# Minibinder design against a phosphoribosyltransferase domain-containing protein

The target is a phosphoribosyltransferase domain-containing protein from Candidatus Paracaedibacteraceae.

Target sequence: MTETPVPKNYLTDNQIRQTSITLADKIKGNEYLGLVAITRGGLAPTLYLSEQLIIKDIRTISISSYGDDGKQGHFKITHKPDLANGGEGYLFIDDLVDSGKTLKLIRSFYPNATFAVLYAKPEGKDATDFFAVEVPQHEWLVFPWEPDWIPQS

Starting binder sequence: NLDLDDPEAPEGDEVEVEGPGFKIRVSFADPNAKEYLENRLSKAIAGYKANQGGDPAVVSQLEDAIAVARFLLDEFAEYRRKRQ

The predicted pose of the binder on its target:
Amino acid sequence: MTETPVPKNYLTDNQIRQTSITLADKIKGNEYLGLVAITRGGLAPTLYLSEQLIIKDIRTISISSYGDDGKQGHFKITHKPDLANGGEGYLFIDDLVDSGKTLKLIRSFYPNATFAVLYAKPEGKDATDFFAVEVPQHEWLVFPWEPDWIPQS
Amino acid sequence: NLDLDDPEAPEGDEVEVEGPGFKIRVSFADPNAKEYLENRLSKAIAGYKANQGGDPAVVSQLEDAIAVARFLLDEFAEYRRKRQ
Repeated sequence: MTETPVPKNYLTDNQIRQTSITLADKIKGNEYLGLVAITRGGLAPTLYLSEQLIIKDIRTISISSYGDDGKQGHFKITHKPDLANGGEGYLFIDDLVDSGKTLKLIRSFYPNATFAVLYAKPEGKDATDFFAVEVPQHEWLVFPWEPDWIPQS
Repeated sequence: NLDLDDPEAPEGDEVEVEGPGFKIRVSFADPNAKEYLENRLSKAIAGYKANQGGDPAVVSQLEDAIAVARFLLDEFAEYRRKRQ
């Protein structure tokens, strides 16, 4: 008999907003030229950071990872922004860093960019410059925009 | 995704990066993997130099191929370190 999976941690919209405010407080220090949302999970955090940092230049980067049977090893780049000086002054934002491989790939295009995520797992936390909350490597976070999210009542 | 996450799942020894105008695929277990990636990098750099002043889209695609080849060489080095 297989064991049941670890319970899912369903994040609320208010938790995302509060964690984004926490992240904004950690990254205040220098002015940024603009924000780059790592789609799709970075979109909502980017909106909240844009408001907190008063930065309206918001761009996107679209890199997906996929593979047969859930293997991690296939990246598809559909869109990335044209940024000067290796991305210097731009803040790339995602919801979660797990293994860090996506961020490492993005950094190969933008070696001077800054990275910030809401949640970091130990395996990937060194790939980002900032994170708001560290969570255990095996924790299963479900974000409010994900299709299997269930309201907690 | 109904498949359970496995953030600690073993990394595969095959990696592919696809972008506009390029695709680089490699198996890190292949005894020729490093040489293959180095040749892809060399070829991308040569193409970049040869296309200076040409179509900006072609130049951009070659810059991306250079970055991806470098990324894959770094991933290959990490793959070898973890197995040694």

All structures here are computed, and each effect comes from comparing modelled interfaces rather than from measurement.

Mutant 1. Asp64→Glu lengthens an acidic side chain in the binder's second helix, where Asp64 forms a salt bridge with target Lys80 and rests against target Phe109. Predicted affinity falls sharply, and the starting binder remains the working design. The mutant cannot be placed on the target with confidence. Since the charge is unchanged, the likely problem is reach: an extra methylene may not fit this site.

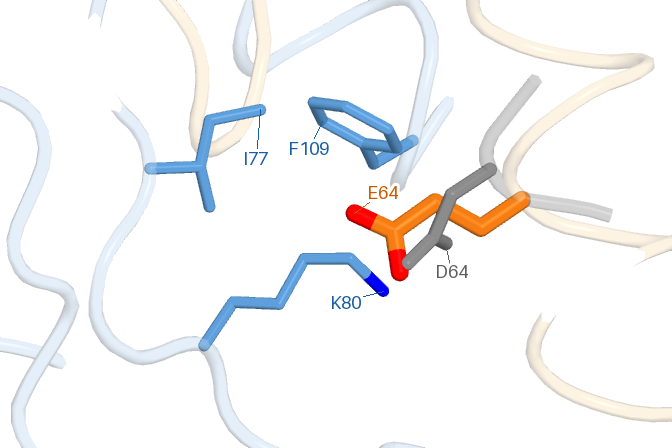
Asp64→Glu, laid onto the earlier pose near target Ile77, Lys80 and Phe109, with the old side chain gray, the new one orange and target residues blue. Throughout, dashed lines are the polar contacts of just the one model drawn; the description keeps to bonds found in a majority of the models.

Mutant 2. The replacements are Glu16→His + Phe71→Met + Glu75→Phe. Glu16, in the binder's first strand, makes backbone hydrogen bonds with target Gly73 and Phe75, and both packs against and hydrogen-bonds to target His74. In the second helix, Phe71 lies against target Lys104 and Leu105, while Glu75 pairs with target Lys101. The mutant underperforms badly in silico and is dropped. In a shifted pose, His16 loses the hydrogen bond to His74, Met71 retains only Leu105, and the binder's new Phe75 trades the salt bridge for packing against Lys101 and Lys104. Any of these losses could contribute.

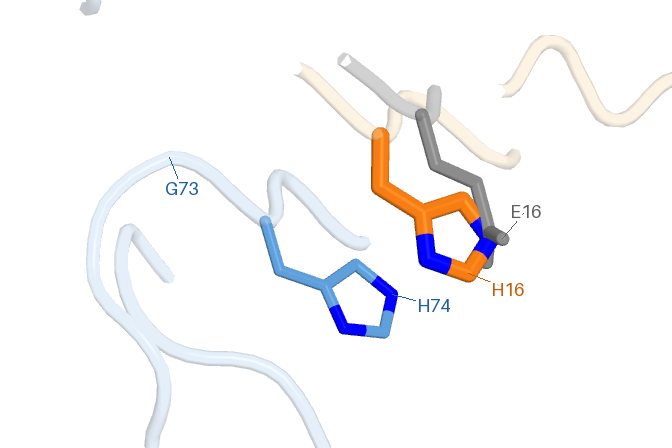
Glu16→His beside target Gly73 and His74.

Mutant 3. In Glu14→Ile + Ser27→Asn + Ser60→Lys, the only old residue to meet the target is Glu14, which grazes target Gly73 from the first strand. Ser27 in the second strand and Ser60 in the second helix make no lasting contact. The mutant is predicted to bind more tightly and becomes the working design. The pose shifts, but Ile14 still only grazes Gly73, Asn27 stays clear, and Lys60 sits near the like charge of target Lys80. These contacts do not explain the gain. Isoleucine's preference for strands may help, though no replacement is tested alone.

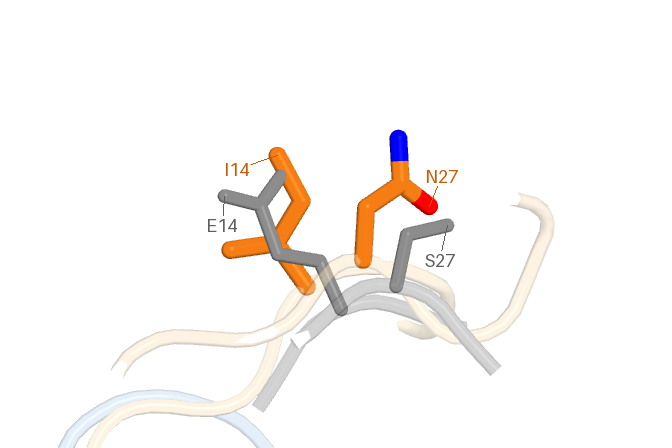
Glu14→Ile and Ser27→Asn, with no target residue close enough to be drawn.

Mutant 4. Glu11→Ser alters a binder loop. Glu11 formed a salt bridge with target Lys101 in the starting model, but in the working design it only brushes target Gln72. Predicted affinity holds about level, and the replacement is not kept. The pose moves and Ser11 just reaches target Gly70, suggesting that the original salt bridge is no longer part of the interface.

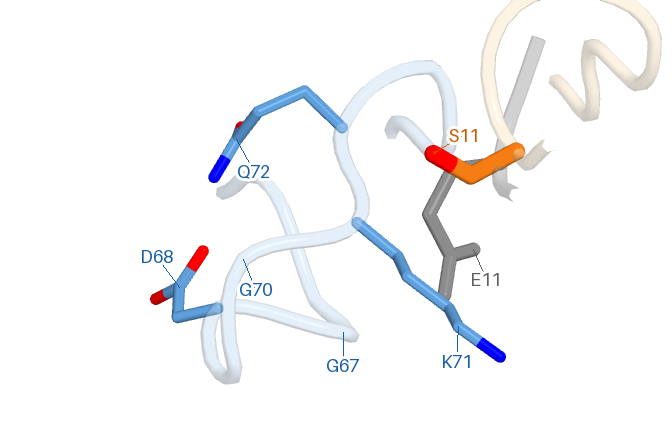
Glu11→Ser near target Gly70, Lys71 and Gln72.

Mutant 5. This mutant combines Glu11→Ala + Asp64→His + Phe71→Tyr. Glu11 skims target Gln72, Asp64 contacts target Lys80 and Phe109, and Phe71 now nestles against target Phe75 as well as Lys104 and Leu105. It is predicted to bind much more weakly and is set aside. The binder shifts, with Ala11 out of contact. His64 packs against both of the aspartate's partners but offers Lys80 a hydrogen bond in place of a salt bridge, and Tyr71 loses target Phe75. As position 11 tolerates serine, the helix replacements are the likelier causes.

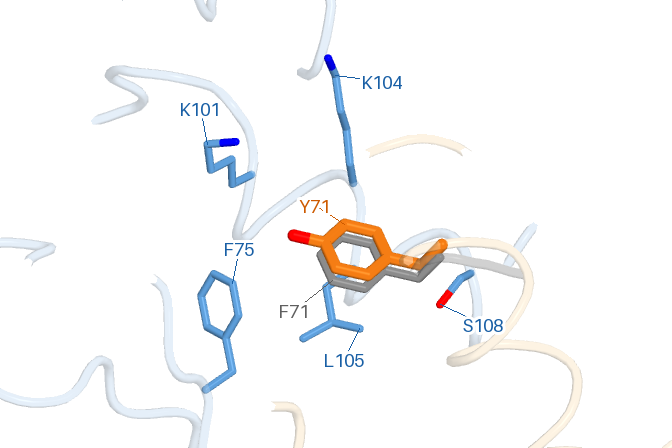
Phe71→Tyr among target Phe75, Lys101, Lys104, Leu105 and Ser108.

Mutant 6. Asn39→Asp adds a negative charge in the binder's first helix, at a residue with no regular target contact. The mutant performs about as well as the working design in silico and is not adopted. Although the pose shifts, Asp39 also stays off the target, which probably explains the lack of effect.

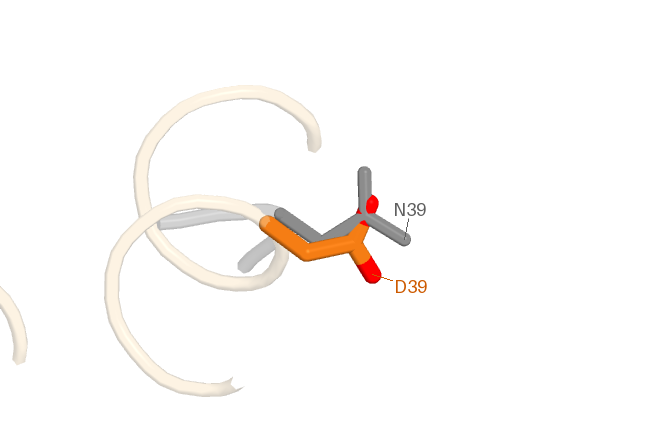
Asn39→Asp, with no target residue within drawing range.

Mutant 7. The replacements are Asp3→Glu + Glu16→Ala + Pro20→Glu. Asp3 lies in a loop away from the interface, Glu16 pairs with the backbone of target Gly73 and Phe75 and leans on His74, and Pro20, just after the first strand, lightly touches target Ile77 and Thr78. Predicted affinity drops steeply, so none is kept. The binder takes a different pose in which none of the new residues holds a contact. Alanine can make the same backbone bonds as glutamate, so their loss may reflect weaker side-chain support or a changed loop at position 20.

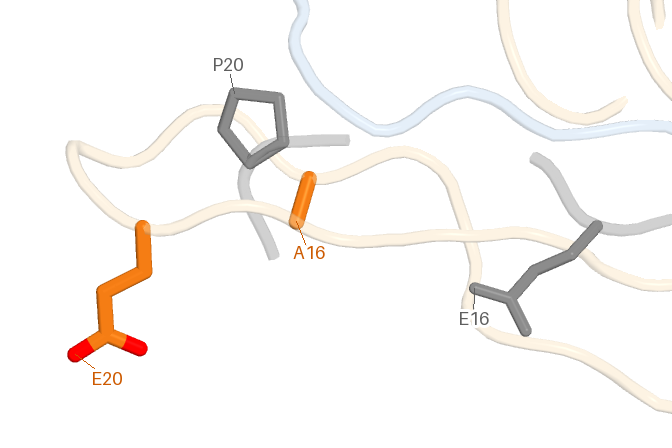
Glu16→Ala and Pro20→Glu, with the old binder laid onto the new pose and no target residue near enough to be drawn.

Mutant 8. Gly19→Thr adds a side chain at the end of the binder's first strand, where glycine makes only glancing contact with target Ile77. The mutant outperforms the working design in silico and replaces it. Thr19 touches Ile77 just as lightly, so new contact does not account for the gain. A β-branched residue favors an extended backbone more than flexible glycine does, and may steady the strand that pairs with the target.

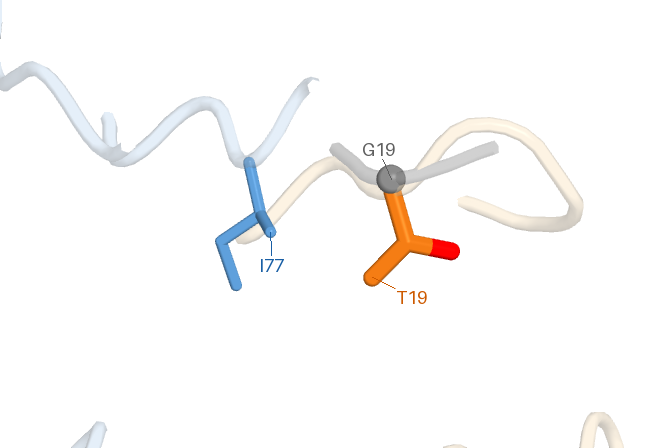
Gly19→Thr next to target Ile77.

Mutant 9. Glu11→Gln + Glu35→Ala + Gln52→Leu changes two loop positions and, at 35, the first helix. None of the old residues is in steady contact with the target. Predicted affinity is essentially unchanged, and the working design stays. Gln11 brushes target Lys71, while Ala35 and Leu52 remain clear, consistent with these positions contributing little.

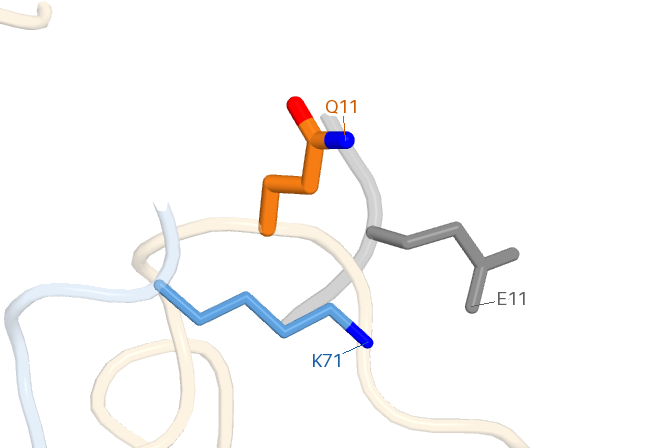
Glu11→Gln near target Lys71, with the old binder laid onto the new pose.

Mutant 10. In Asp13→Ser + Ala67→Gln + Phe71→Trp, loop residue Asp13 has no target partner. Ala67 in the second helix sits against target Ser108 and Phe109, and Phe71 against target Phe75, Lys104 and Leu105. The mutant is predicted to bind more weakly and is not carried forward. Ser13 stays clear, Gln67 keeps the alanine's partners, Trp71 adds target Lys101, and binder Thr19 settles against target Ile77. The extra contact brings no benefit, perhaps because larger side chains crowd the meeting of the two helices.

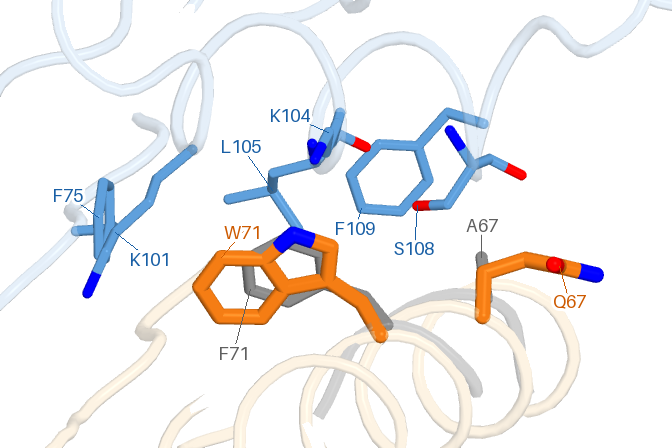
Phe71→Trp and Ala67→Gln against target Phe75, Lys101, Lys104, Leu105, Ser108 and Phe109.

Mutant 11. Lys23→Arg exchanges basic residues in the binder's second strand, where the lysine does not engage the target. The prediction hardly moves, and lysine is retained. Arg23 makes no steady contact either, so a neutral result is unsurprising.

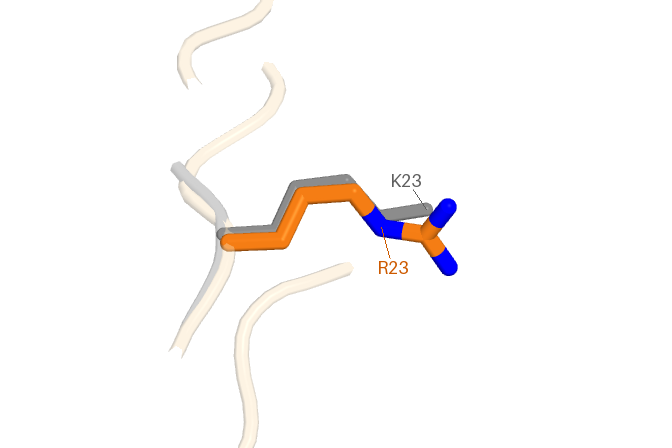
Lys23→Arg, with no target residue close enough to show.

Mutant 12. Arg83→Gln removes a positive charge at the far end of the second helix, off the interface. The mutant ties with the working design in silico and is not taken up. Gln83 is likewise out of contact, and the charge here appears unimportant.

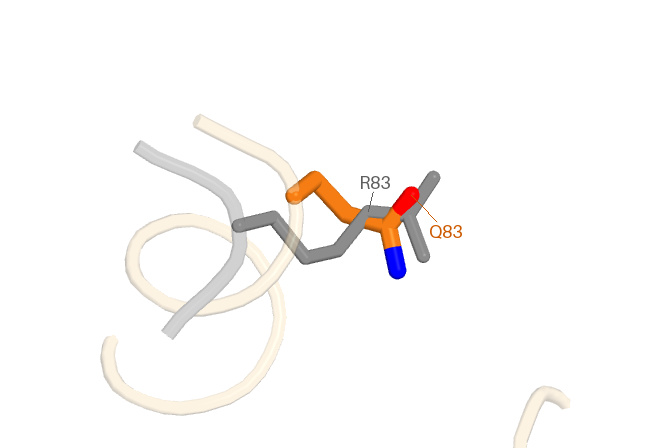
Arg83→Gln, with no target residue in range to draw.

Mutant 13. The replacements are Val15→Tyr + Pro20→Tyr + Asp64→Asn. Val15 in the first strand grazes target Gln72 and Gly73, Pro20 now rests on target Thr78, and Asp64 holds its salt bridge with target Lys80 beside Phe109. Predicted affinity falls, leaving the working design in place. Tyr15 packs against Gly73, and Tyr20 reaches target His79 and Lys80, hydrogen-bonding to the lysine's backbone. Binder Ile14 and Thr19 also gain contacts, and binder Lys60 is no longer close to Lys80. Asn64, however, keeps Phe109 but only hydrogen-bonds to Lys80. Losing that charge pair may outweigh the additions, though the tyrosines could carry costs too.

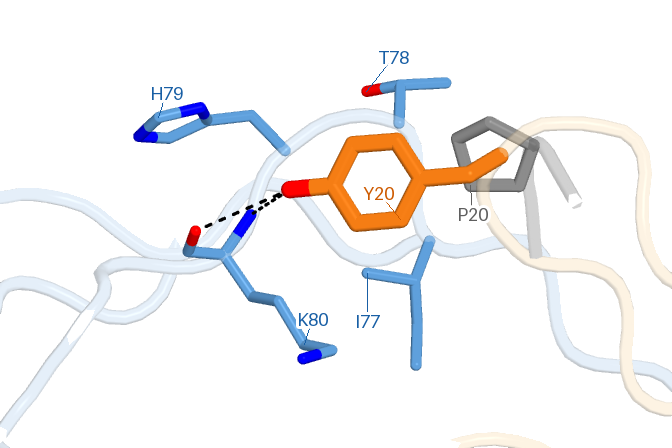
Pro20→Tyr alongside target Ile77, Thr78, His79 and Lys80.

Mutant 14. Val17→Ile + Pro20→Ala + Phe71→Ala alters nonpolar contacts. Val17, in the first strand, shares target Phe75 and Leu105 with binder Phe71, which also meets target Lys104, and Pro20 lies on target Thr78. The mutant is predicted to bind far more weakly and is discarded. In the shifted pose, Ile17 keeps the valine's partners and binder Thr19 packs against target Ile77. Ala20 only skims Ile77, and Ala71 scarcely reaches target Leu105 and Ser108. Removing the ring probably leaves the hydrophobic patch underfilled, although that replacement is not isolated.

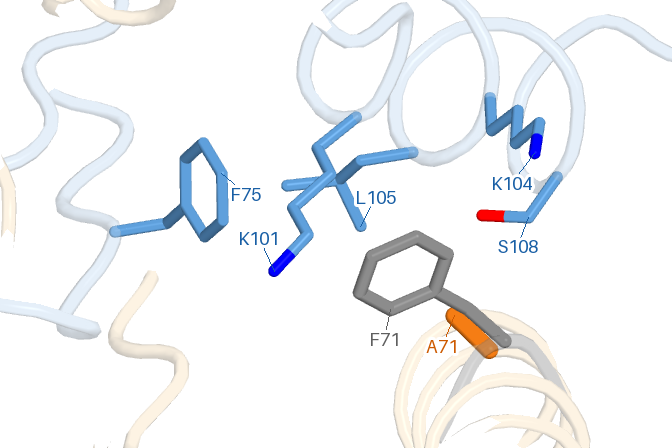
Phe71→Ala facing target Phe75, Lys101, Lys104, Leu105 and Ser108.

Mutant 15. In Asp13→Glu + Pro20→Trp + Lys60→Leu, Asp13 is free of the target, Pro20 contacts target Thr78, and Lys60 lies near target Lys80. The mutant underperforms in silico and is not kept. Glu13 stays clear, Trp20 gives up Thr78 and only brushes target Ile77, Leu60 grazes target Asp82, and binder Thr19 moves against Ile77. Removing the like-charge pairing does not yield a net gain, possibly because tryptophan fits the loop poorly.

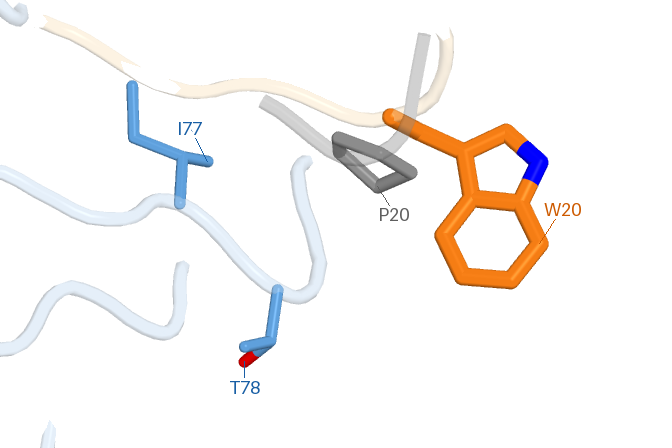
Pro20→Trp near target Ile77 and Thr78.

Mutant 16. Lys60→Glu + Asp64→Arg + Glu75→Val rearranges charge along the second helix. Lys60 is near target Lys80, Asp64 bridges to that lysine and touches target Phe109, and Glu75 packs and pairs with target Lys101. Predicted affinity falls a long way, and the working design stands. The pose shifts, with Glu60 forming a salt bridge to Lys80 and binder Thr19 meeting target Ile77. Arg64 still touches Phe109 but presses a positive side chain against Lys80, while Val75 nearly loses Lys101. The new bridge apparently cannot make up for those removed.

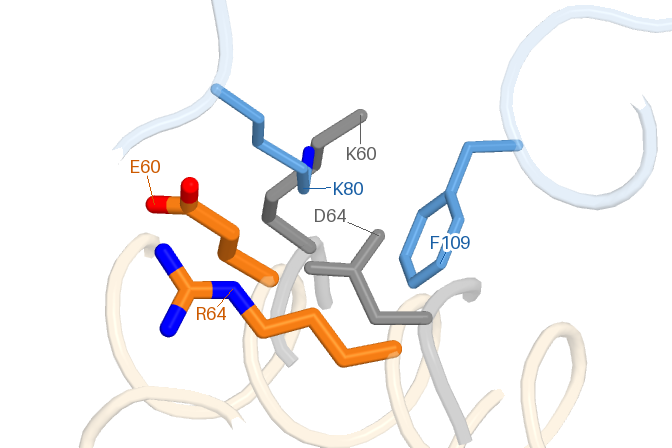
Asp64→Arg and Lys60→Glu by target Lys80 and Phe109.

Mutant 17. The replacements are Glu16→Ser + Pro20→Leu + Arg25→Phe. Glu16 bonds to the backbone of target Gly73 and Phe75, and packs against and hydrogen-bonds to target His74. Pro20 rests on target Thr78, and Arg25 in the second strand has no lasting contact. Predicted affinity stays about the same, and the mutant is not adopted. Ser16 preserves the hydrogen bonds, and Leu20 keeps Thr78. Serine no longer packs against His74, but binder Ile14 now does and Phe25 grazes it, which may compensate. Position 16 does not seem to require a negative charge.

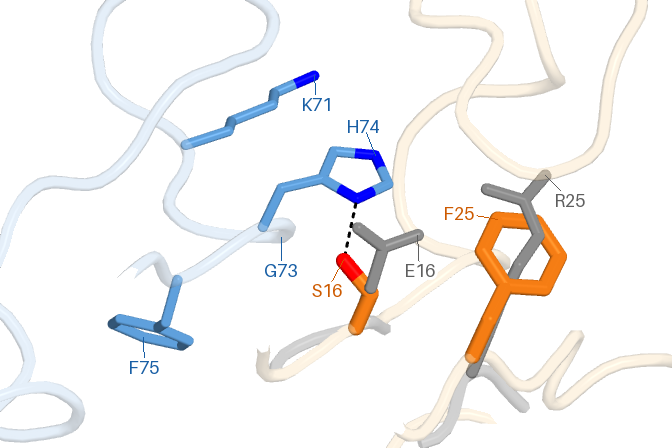
Glu16→Ser and Arg25→Phe near target Lys71, Gly73, His74 and Phe75.

Mutant 18. In Val15→Glu + Glu16→Asp + Ala67→Arg, Val15 lightly touches target Gln72 and Gly73, Glu16 engages target Gly73, His74 and Phe75, and Ala67 sits against target Ser108 and Phe109. The mutant is predicted to bind more weakly and is dropped. Glu15 gains a salt bridge with target Lys101, Asp16 keeps the glutamate's contacts, and Arg67 hydrogen-bonds to the backbone of Ser108 while still touching Phe109. Binder Ile14 and Thr19 gain packing, but binder Phe71 loses target Phe75. A bulky residue at 67 may disturb the helix's fit, or the new acids may make the strand less stable.

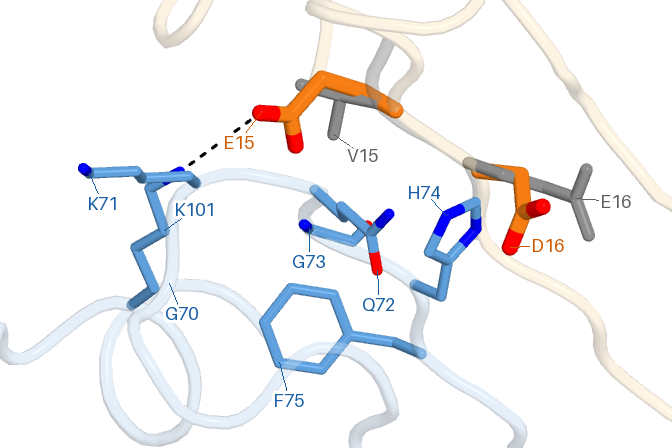
Glu16→Asp and Val15→Glu near target Gln72, Gly73, His74, Phe75 and Lys101.

The best design overall is mutant 8, which carries Glu14→Ile + Gly19→Thr + Ser27→Asn + Ser60→Lys. It outperforms the starting binder in silico, and its interface is modelled with confidence.

Final binder sequence: NLDLDDPEAPEGDIVEVETPGFKIRVNFADPNAKEYLENRLSKAIAGYKANQGGDPAVVKQLEDAIAVARFLLDEFAEYRRKRQ

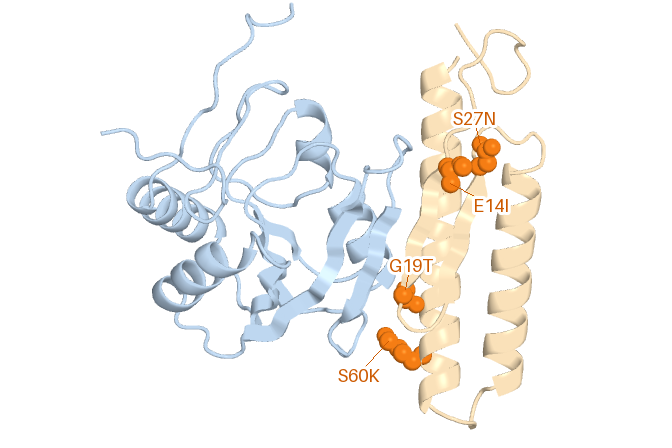
The whole final complex, with the target pale blue, the binder pale orange and the side chains that differ from the start as orange spheres.

The predictions favor a binder that pairs a strand with the target's Gly73 to Ile77 stretch and lays a helix against target Lys101 to Phe109. Binder positions 16 and 18 supply the backbone hydrogen bonds, and Val17 packs against target Phe75 and Leu105. Position 16 appears to suit a side chain that can hydrogen-bond to target His74, such as glutamate or serine. Threonine is favored over glycine at 19, and proline or leucine at 20 maintains contact with target Thr78.

On the binder's helix, the predictions favor a short acid at 64 for target Lys80, a small residue at 67 and valine at 68 against target Phe109, phenylalanine at 71 for the hydrophobic patch, and glutamate at 75 for target Lys101. The case for Asp64 is the most direct, since even glutamate alone is strongly disfavored. The preferences at 16, 20, 67, 71 and 75 rest on combined replacements, and Val68 is never varied.

The changes to avoid are lengthening or neutralizing Asp64, enlarging Ala67, altering the ring at 71, and giving up the helix's salt bridges for contacts elsewhere. Replacements tried at binder positions 11, 23, 35, 39, 52 and 83 make little difference to predicted affinity.